Mutating a minibinder against 5-hydroxyisourate hydrolase

The target is 5-hydroxyisourate hydrolase from Bacillaceae.

Target sequence: MPALTTHILDLTHGQPAAGVAVEVFFFGSGAEKKKITQSVTNADGRVSEPLVSADEFKAGEYELLYHIGTYFGQKEMNSEGPPFLNRVSVRVSLSEAEAHYHIPLLISPWGYQVYRGS

Starting binder sequence: NNLDERRRMERLIIRFLDAILETRDLEEIIEVLRDILDEMTKRQIKRYKRVFLDILEDFFDEEEVEEFEEVIEEFIQ

Backbone model:
């Protein structure tokens, strides 16, 4: 059973993005989503525990919600009003056939890159 | 100015990431890394070394990442 992990890098400051809140939601058979995990990235920009452990894994659709506006606000980047990118939503389909899922996110106040790690 | 410099560094990092996503060839990615590092000062390389290695760790094993780190260190010496 795969686990779900993430890693956030702050391209603007050239460092891991520590202290970013991440919420994870699971979509059941309907359109409704359930929040299943909430975490905060550590000093390395990673989560200390998997967002979804192998023991709790279910195949289906997930949403990772990254609170990057709050992060950049702490860095005093949002001095001229509300942040352009406040929350980044990444919706992925996860299956039991994979060994693991790792989702890196590269962030700046004006853009992001998301991809699946190896 | 600081904004222009940060935007340039961001573009270089994205170019590096794009190369990794297009190929798994270690030697090709090393060559891309060398080209990118040639566009940076030693101070910039020292500042962004952690970001380069963190990106590589998401795709390559520890021994492979050590090869990339050796390349980065050549530019810092």
């Amino acid at each position: 059973m795969p686990a779900l992990t993430t890693h956030i890098l702050d391209l603007t400051h050239g460092q891991p993005a520590a202290g970013v809140a991440v919420e994870v939601f699971f979509f059941g058979s309907g359109a409704e989503k359930k929040k299943i995990t909430q975490s905060v990235t550590n000093a390395d920009g990673r989560v200390s525990e998997p967002l979804v452990s192998a023991d709790e894994f279910k195949a289906g659709e997930y949403e990772l919600l990254y609170h990057i506006g709050t992060y950049f606000g702490q860095k005093e980047m949002n001095s001229e009003g509300p942040p352009f990118l406040n929350r980044v939503s990444v919706r992925v389909s996860l299956s039991e056939a994979e060994a693991h899922y790792h989702i890196p996110l590269l962030i700046s106040p004006w853009g992001y890159q998301v991809y699946r790690g190896s | 100015n600081n904004l222009d410099e940060r935007r340039r560094m961001e573009r270089l990092i994205i170019r590096f990431l794009d190369a990794i996503l297009e190929t798994r060839d270690l030697e090709e990615i090393i060559e891309v890394l060398r080209d990118i590092l040639d566009e940076m000062t030693k101070r910039q390389i020292k500042r962004y070394k952690r970001v380069f290695l963190d990106i590589l760790e998401d795709f390559f094993d520890e021994e492979e990442v050590e090869e990339f780190e050796e390349v980065i260190e050549e530019f810092i010496q």

All structures and binding effects here are computational predictions, not experimental measurements.

1. For binding to the target, I13V is predicted to be highly beneficial compared with the starting design. In helix 1 of the binder, both Ile13 and the shorter Val13 rest against target Leu11, and the only other change is that binder Leu17 loses contact with target Gln113. The smaller side chain may fit more comfortably, but the contacts do not explain so large a gain. This variant becomes the baseline, the best design so far, on which further mutations are made and judged.

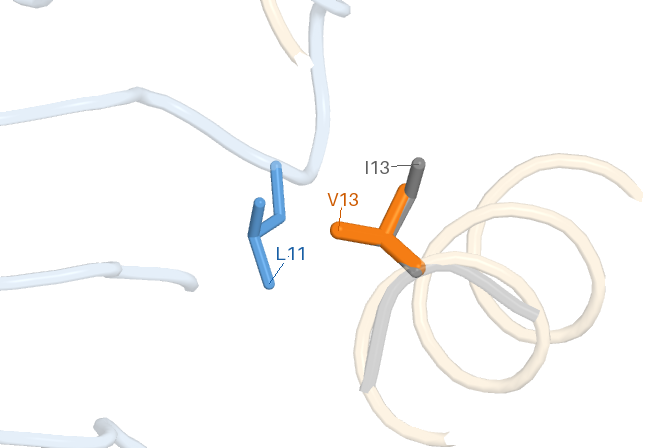
I13V beside target Leu11, with the old side chain in gray, the new one in orange and the target in blue. These views use one predicted model apiece and draw its polar contacts as dashes; some don't hold up in repeat predictions, and the text doesn't count them.

2. In the model, L3W appears to be neutral. Leu3, in binder helix 1, already touches target Trp110, and tryptophan keeps that contact while also reaching target Glu76. The larger ring brings no clear advantage, so the baseline keeps Leu3.

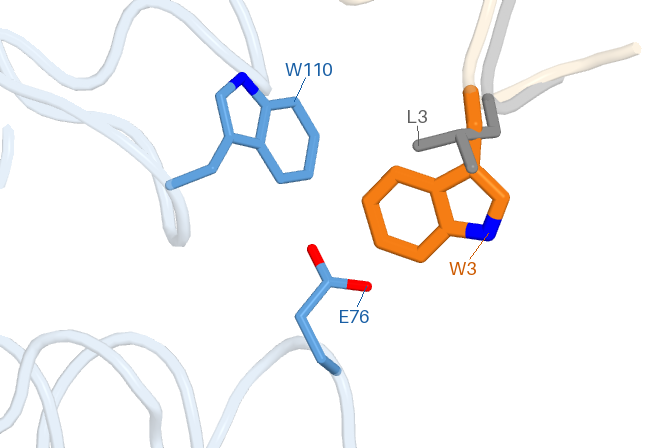
L3W with target Glu76 and Trp110.

3. Once R6A is introduced, the design is predicted to bind more tightly. Arg6, in binder helix 1, lies against target Thr12 and hydrogen-bonds to target His13. Alanine keeps only the Thr12 contact, and binder Glu10 gives up both its packing and its hydrogen bond with that threonine. These polar contacts may not repay the cost of holding a long, charged side chain in place. R6A joins I13V in the baseline.

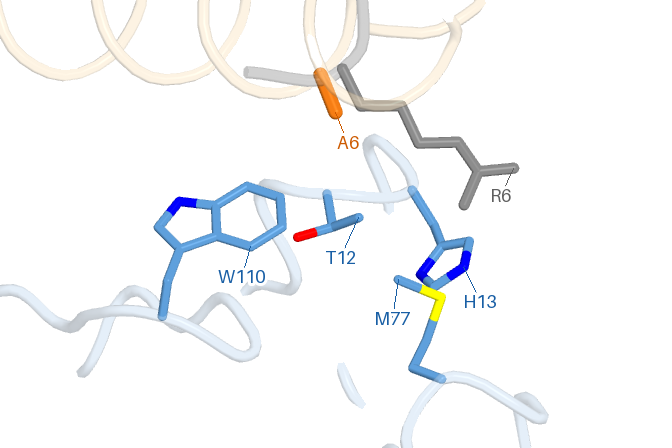
R6A with target Thr12, His13, Met77 and Trp110.

4. For binding, E10L+I14T is computed to be severely detrimental. In binder helix 1, Glu10 touches target Leu11 and Trp110 and hydrogen-bonds to the latter, whereas Leu10 reaches only Leu11. One turn along, Thr14 replaces the packing of Ile14 against target Gln113 with a hydrogen bond. Binder Arg7 also parts from Trp110, and binder Arg47 loses its hydrogen bond to the backbone of target His13. A looser hold on Trp110 is a plausible cause, though the blame cannot be divided between the mutations. Neither is kept.

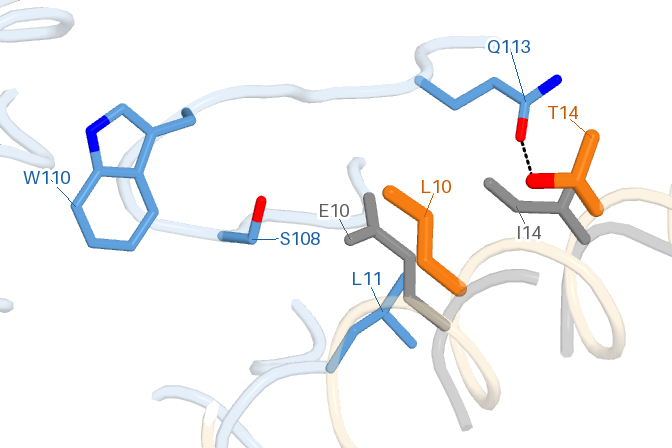
E10L+I14T with target Leu11, Ser108, Trp110 and Gln113.

5. According to the prediction, E10K appears to compromise binding. Binder Lys10 still meets target Leu11, but lacks the packing and hydrogen bond that glutamate makes with target Trp110, and binder Arg7 again leaves that ring. A new hydrogen bond from binder Asp54 to target His7 does not make up the difference. This single mutation suggests that position 10 should stay in touch with Trp110. The baseline stands.

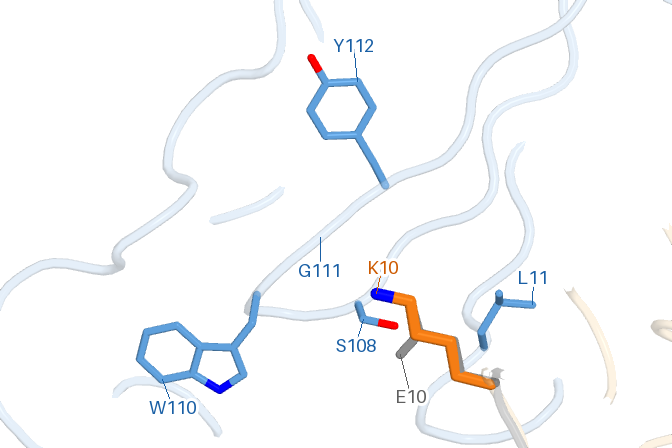
E10K with nearby target residues, including Leu11, Ser108 and Trp110.

6. With L17I+V51Q in place, the design is expected to be a much weaker binder. In binder helix 1, Ile17 keeps leucine's contact with target Tyr115 and adds target Leu106. In helix 3, Val51 covers target Gly14 and Gln15, while Gln51 touches only Gly14. Despite some gains elsewhere, binder Ala6, Glu10 and Val13 lose their packing against target Thr12, Trp110 and Leu11, respectively. Either the altered branching at 17 or the longer, polar side chain at 51 could disturb how the helices sit. Both are discarded.

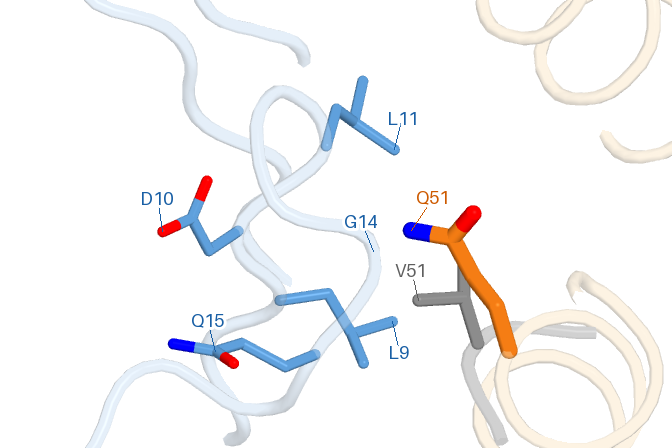
V51Q with nearby target residues, including Leu9, Gly14 and Gln15.

7. As modelled, R24F appears to leave binding about the same. Arg24 lies in a binder loop and only grazes target Ser118, and phenylalanine finds no lasting contact at all. The aromatic ring seems to have no target surface to cover, and it is not adopted.

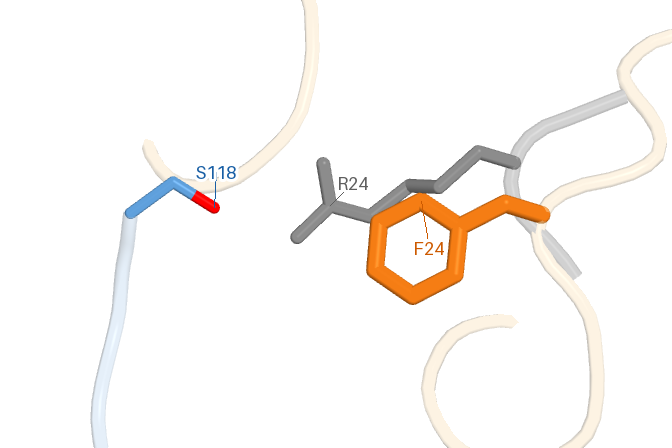
R24F with target Ser118.

8. Once E10V+D18N is introduced, predicted binding becomes tighter. Binder Val10 cannot form glutamate's hydrogen bond to target Trp110, but it still packs against both that ring and target Leu11, so the hydrogen bond seems dispensable. A compact, nonpolar side chain plausibly suits these two hydrophobic neighbours. Position 18, also in helix 1, makes no stable target contact before or after. Elsewhere, binder Asp58 gains packing against target Tyr115, and binder Ala6 eases away from target Thr12. The contacts point toward E10V, but neither mutation is tested alone. Both enter the baseline.

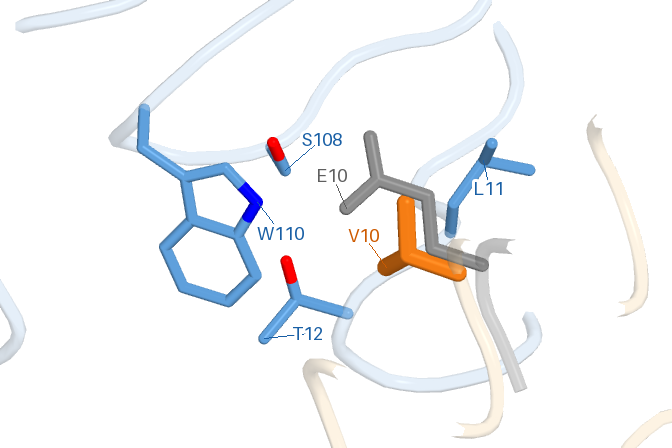
E10V with target Leu11, Thr12, Ser108 and Trp110.

9. For binding to the target, R15K+E66K is predicted to be neutral. The first mutation conserves a positive charge in binder helix 1, and the second reverses a charge in helix 4. Neither position engages the target, and an added contact between binder Asp58 and target Gly117 makes no evident difference. The baseline is unchanged.

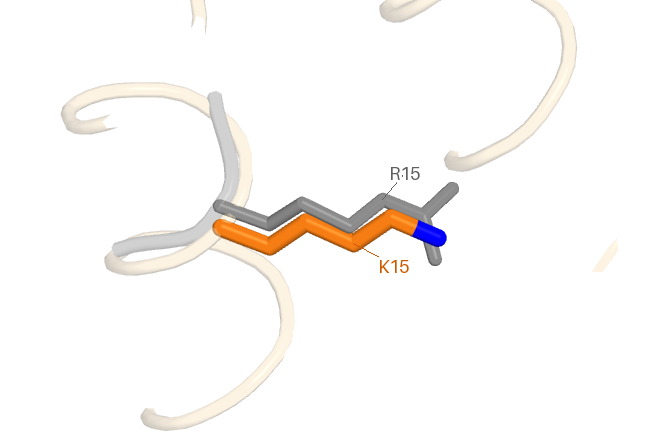
R15K, with no target residue near enough to draw.

10. In the calculation, I14N appears to be neutral. Binder Ile14 lies against target Leu11 and Gln113, and asparagine exchanges that packing for a hydrogen bond to Gln113. The trade seems roughly even, so polarity at position 14 is unlikely by itself to explain the loss with E10L+I14T. Ile14 stays.

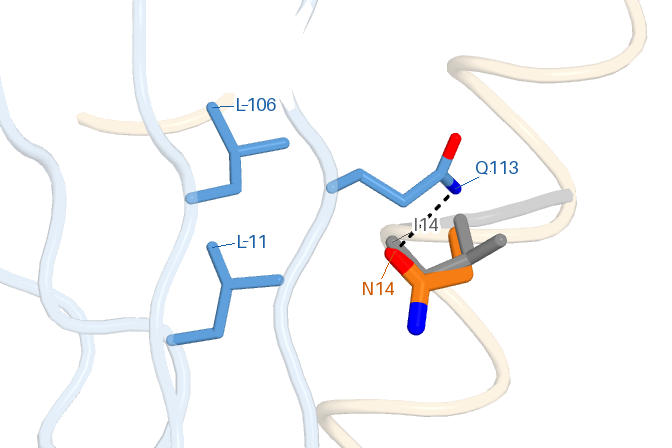
I14N with target Leu11, Leu106 and Gln113.

11. With R11A, the design is expected to bind neither more tightly nor more weakly. Although it follows Val10 in binder helix 1, position 11 has no persistent target contact as arginine or alanine. Consecutive residues in a helix point about 100 degrees apart, so neighbours can have very different roles. The baseline keeps Arg11.

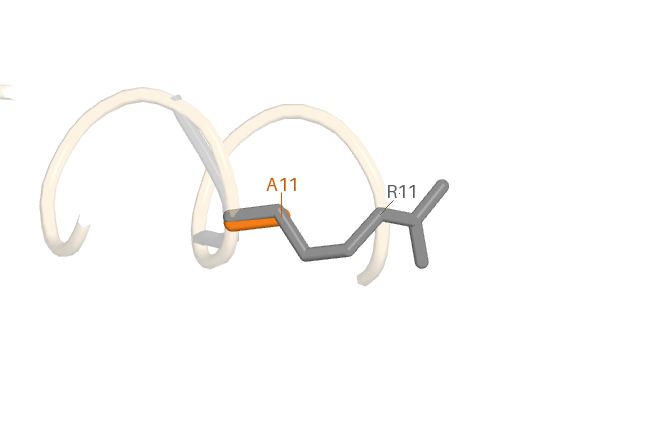
R11A, with no target residue within drawing range.

12. For target binding, I30K is computed to be neutral. Neither side chain engages the target from this site in binder helix 2. Replacing a hydrophobic residue with a charged one can affect folding stability, but that is a separate question. The mutation is not carried forward.

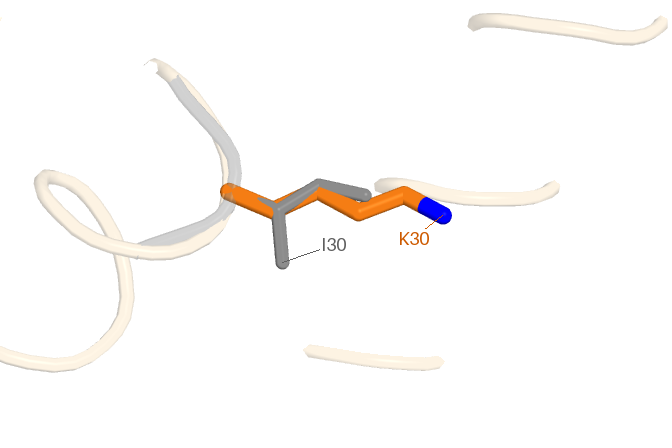
I30K, with no target residue close enough to show.

13. In the model, E66K alone appears to have little effect on binding. As in variant 9, this site in binder helix 4 forms no stable contact with the target, whichever charge it carries. Glu66 remains in the baseline.

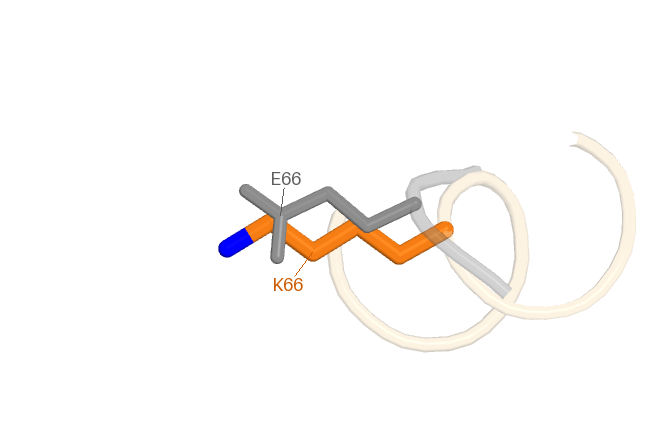
E66K, with the target too distant to draw.

14. Once V10G+D54Y is introduced, the design becomes a weaker binder in the prediction. Lacking a side chain, binder Gly10 loses valine's contact with target Trp110 and only brushes target Leu11. Glycine also tends to destabilize helices. In binder helix 3, Tyr54 keeps aspartate's packing against target His7 and Leu9, adds target Pro16, and hydrogen-bonds to target Asp44 instead of His7. The lost packing at position 10 is a likely cause, though this pair alone cannot establish it. Neither mutation is kept.

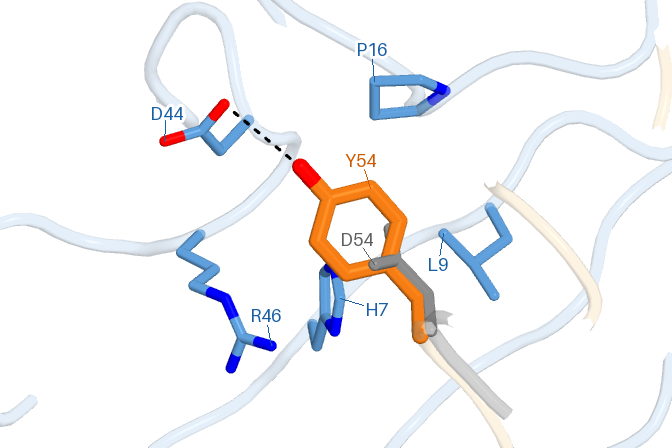
D54Y, from V10G+D54Y, with target His7, Leu9, Pro16, Asp44 and Arg46.

15. For binding, Y48N is predicted to be strongly detrimental. Tyr48, in binder helix 3, lies over target Gly14 and hydrogen-bonds to the backbone of target Leu11 and Thr12. Asparagine is polar too, but seems too short to do the same job and only skims Leu11 and Gly14. The losses spread: binder Val10 leaves target Trp110, and binder Asp58 loses its packing against target Pro104 and its hydrogen bond to target Tyr115, though it gains one to target His102. Tyr48 thus looks like an anchor for the wider interface, and it stays.

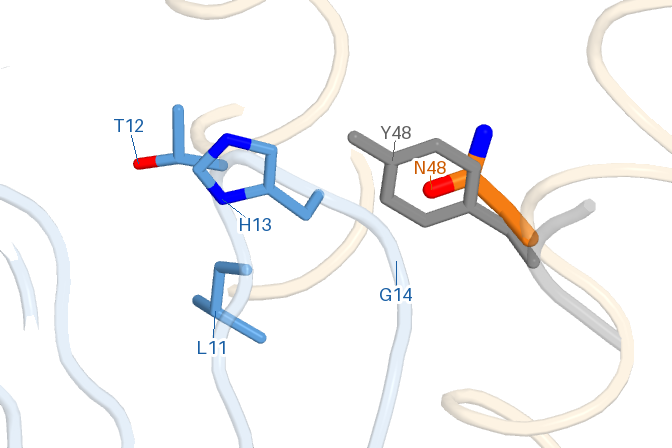
Y48N with target Leu11, Thr12, His13 and Gly14.

16. As computed, A19S appears to be neutral. The mutation adds a hydroxyl group to binder helix 1 at a site where neither residue makes lasting contact with the target. The baseline keeps Ala19.

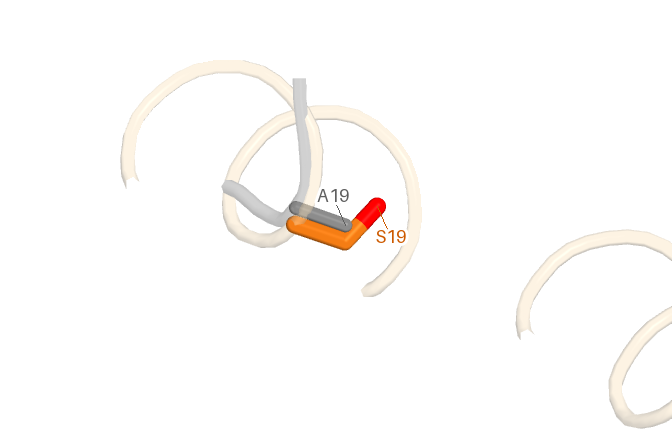
A19S, with no target residue near enough to appear.

17. When D54Y is introduced alone, modelled binding becomes neither tighter nor weaker. Binder Tyr54 again adds target Pro16 and moves the hydrogen bond from target His7 to target Asp44. Meanwhile, binder Arg50 loses its salt bridge to Asp44 and binder Ile14 leaves target Leu11, so gains and losses may cancel. This result points to V10G as the main liability in variant 14. Asp54 is retained.

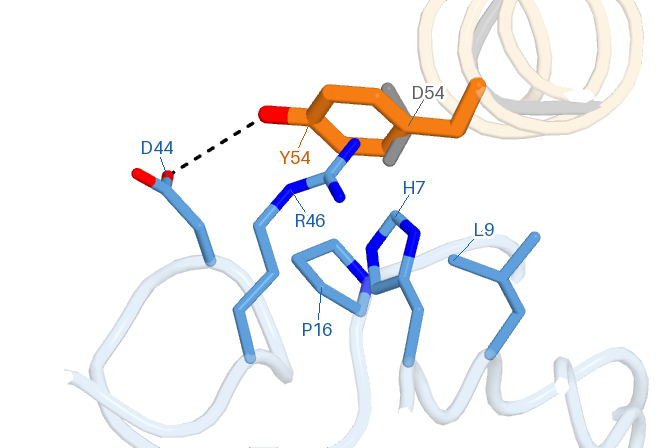
D54Y with target His7, Leu9, Pro16, Asp44 and Arg46.

18. For binding to the target, R7A+F59Y is expected to be highly detrimental. Arg7, in binder helix 1, leans on target Trp110, which alanine scarcely reaches. In helix 3, Tyr59 keeps phenylalanine's contact with target Tyr115 and extends to target Gly117 and Ser118. Binder Ala6 picks up Trp110, but binder Val10, Leu17 and Ile55 lose target Trp110, Gln113 and Leu106, respectively. Removing arginine may uncover the tryptophan, or the added hydroxyl may shift the binder, and this variant cannot separate the two. The baseline stands.

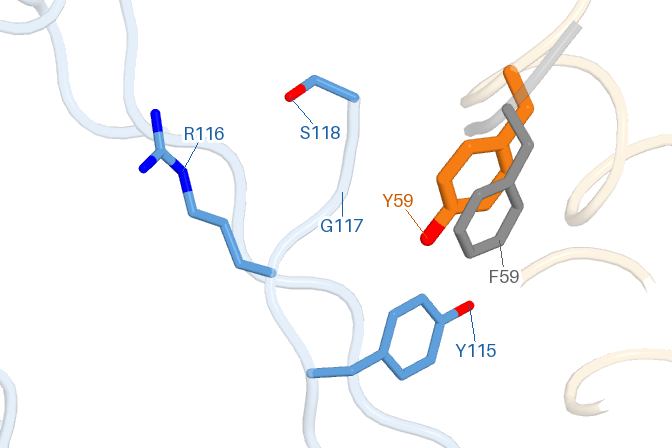
F59Y with target Tyr115, Arg116, Gly117 and Ser118.

19. According to the prediction, A6S appears to be neutral. Binder Ala6 now has only glancing contact with target Thr12 and Trp110, while serine hydrogen-bonds to the backbone of Thr12. That bond may merely replace one to water. Either small residue seems acceptable, and Ala6 stays.

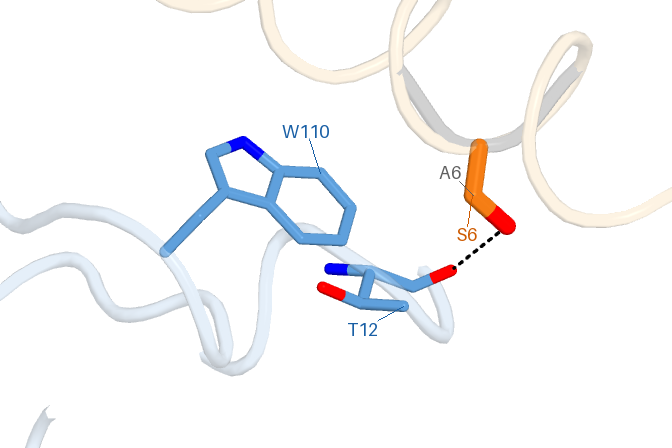
A6S with target Thr12 and Trp110.

The best design overall is variant 8, which carries R6A+E10V+I13V+D18N. It is predicted to bind far better than the starting design, and its interface is modelled with confidence.

Final binder sequence: NNLDEARRMVRLVIRFLNAILETRDLEEIIEVLRDILDEMTKRQIKRYKRVFLDILEDFFDEEEVEEFEEVIEEFIQ

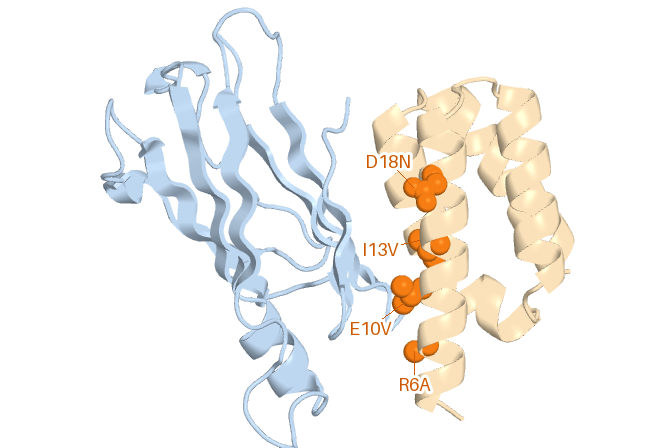
The whole final complex, with the target in pale blue, the binder in pale orange and the side chains that differ from the start as orange spheres.

Against this target, the predictions favor an interface carried by binder helices 1 and 3. In helix 1, they favor compact side chains: alanine or serine at 6, valine at 13 against target Leu11, and a residue at 10 that touches both target Leu11 and Trp110, as valine does. Position 14 accepts either isoleucine's packing or asparagine's hydrogen bond at target Gln113.

In helix 3, the predictions favor keeping Tyr48, whose ring and hydroxyl suit the target stretch from Leu11 to Gly14, while position 54 tolerates aspartate or tyrosine. The final model also has salt bridges from binder Arg50 and Glu57 to target Asp44 and Arg46, binder Ile55 against target Leu9 and Leu106, and binder Asp58 hydrogen-bonded to target Tyr115 and Ser118, although no variant mutates these four positions.

The predictions disfavor lysine and probably glycine at binder position 10, and asparagine at 48. Binder Arg7, Leu17, Val51 and Phe59 are prudent to keep, though the evidence comes only from paired mutations. Every variant predicted to bind more weakly loses the packing between binder position 10 and target Trp110, which makes it a contact worth protecting. Added contacts alone do not ensure a predicted gain, and variants that change only residues away from the interface bring none.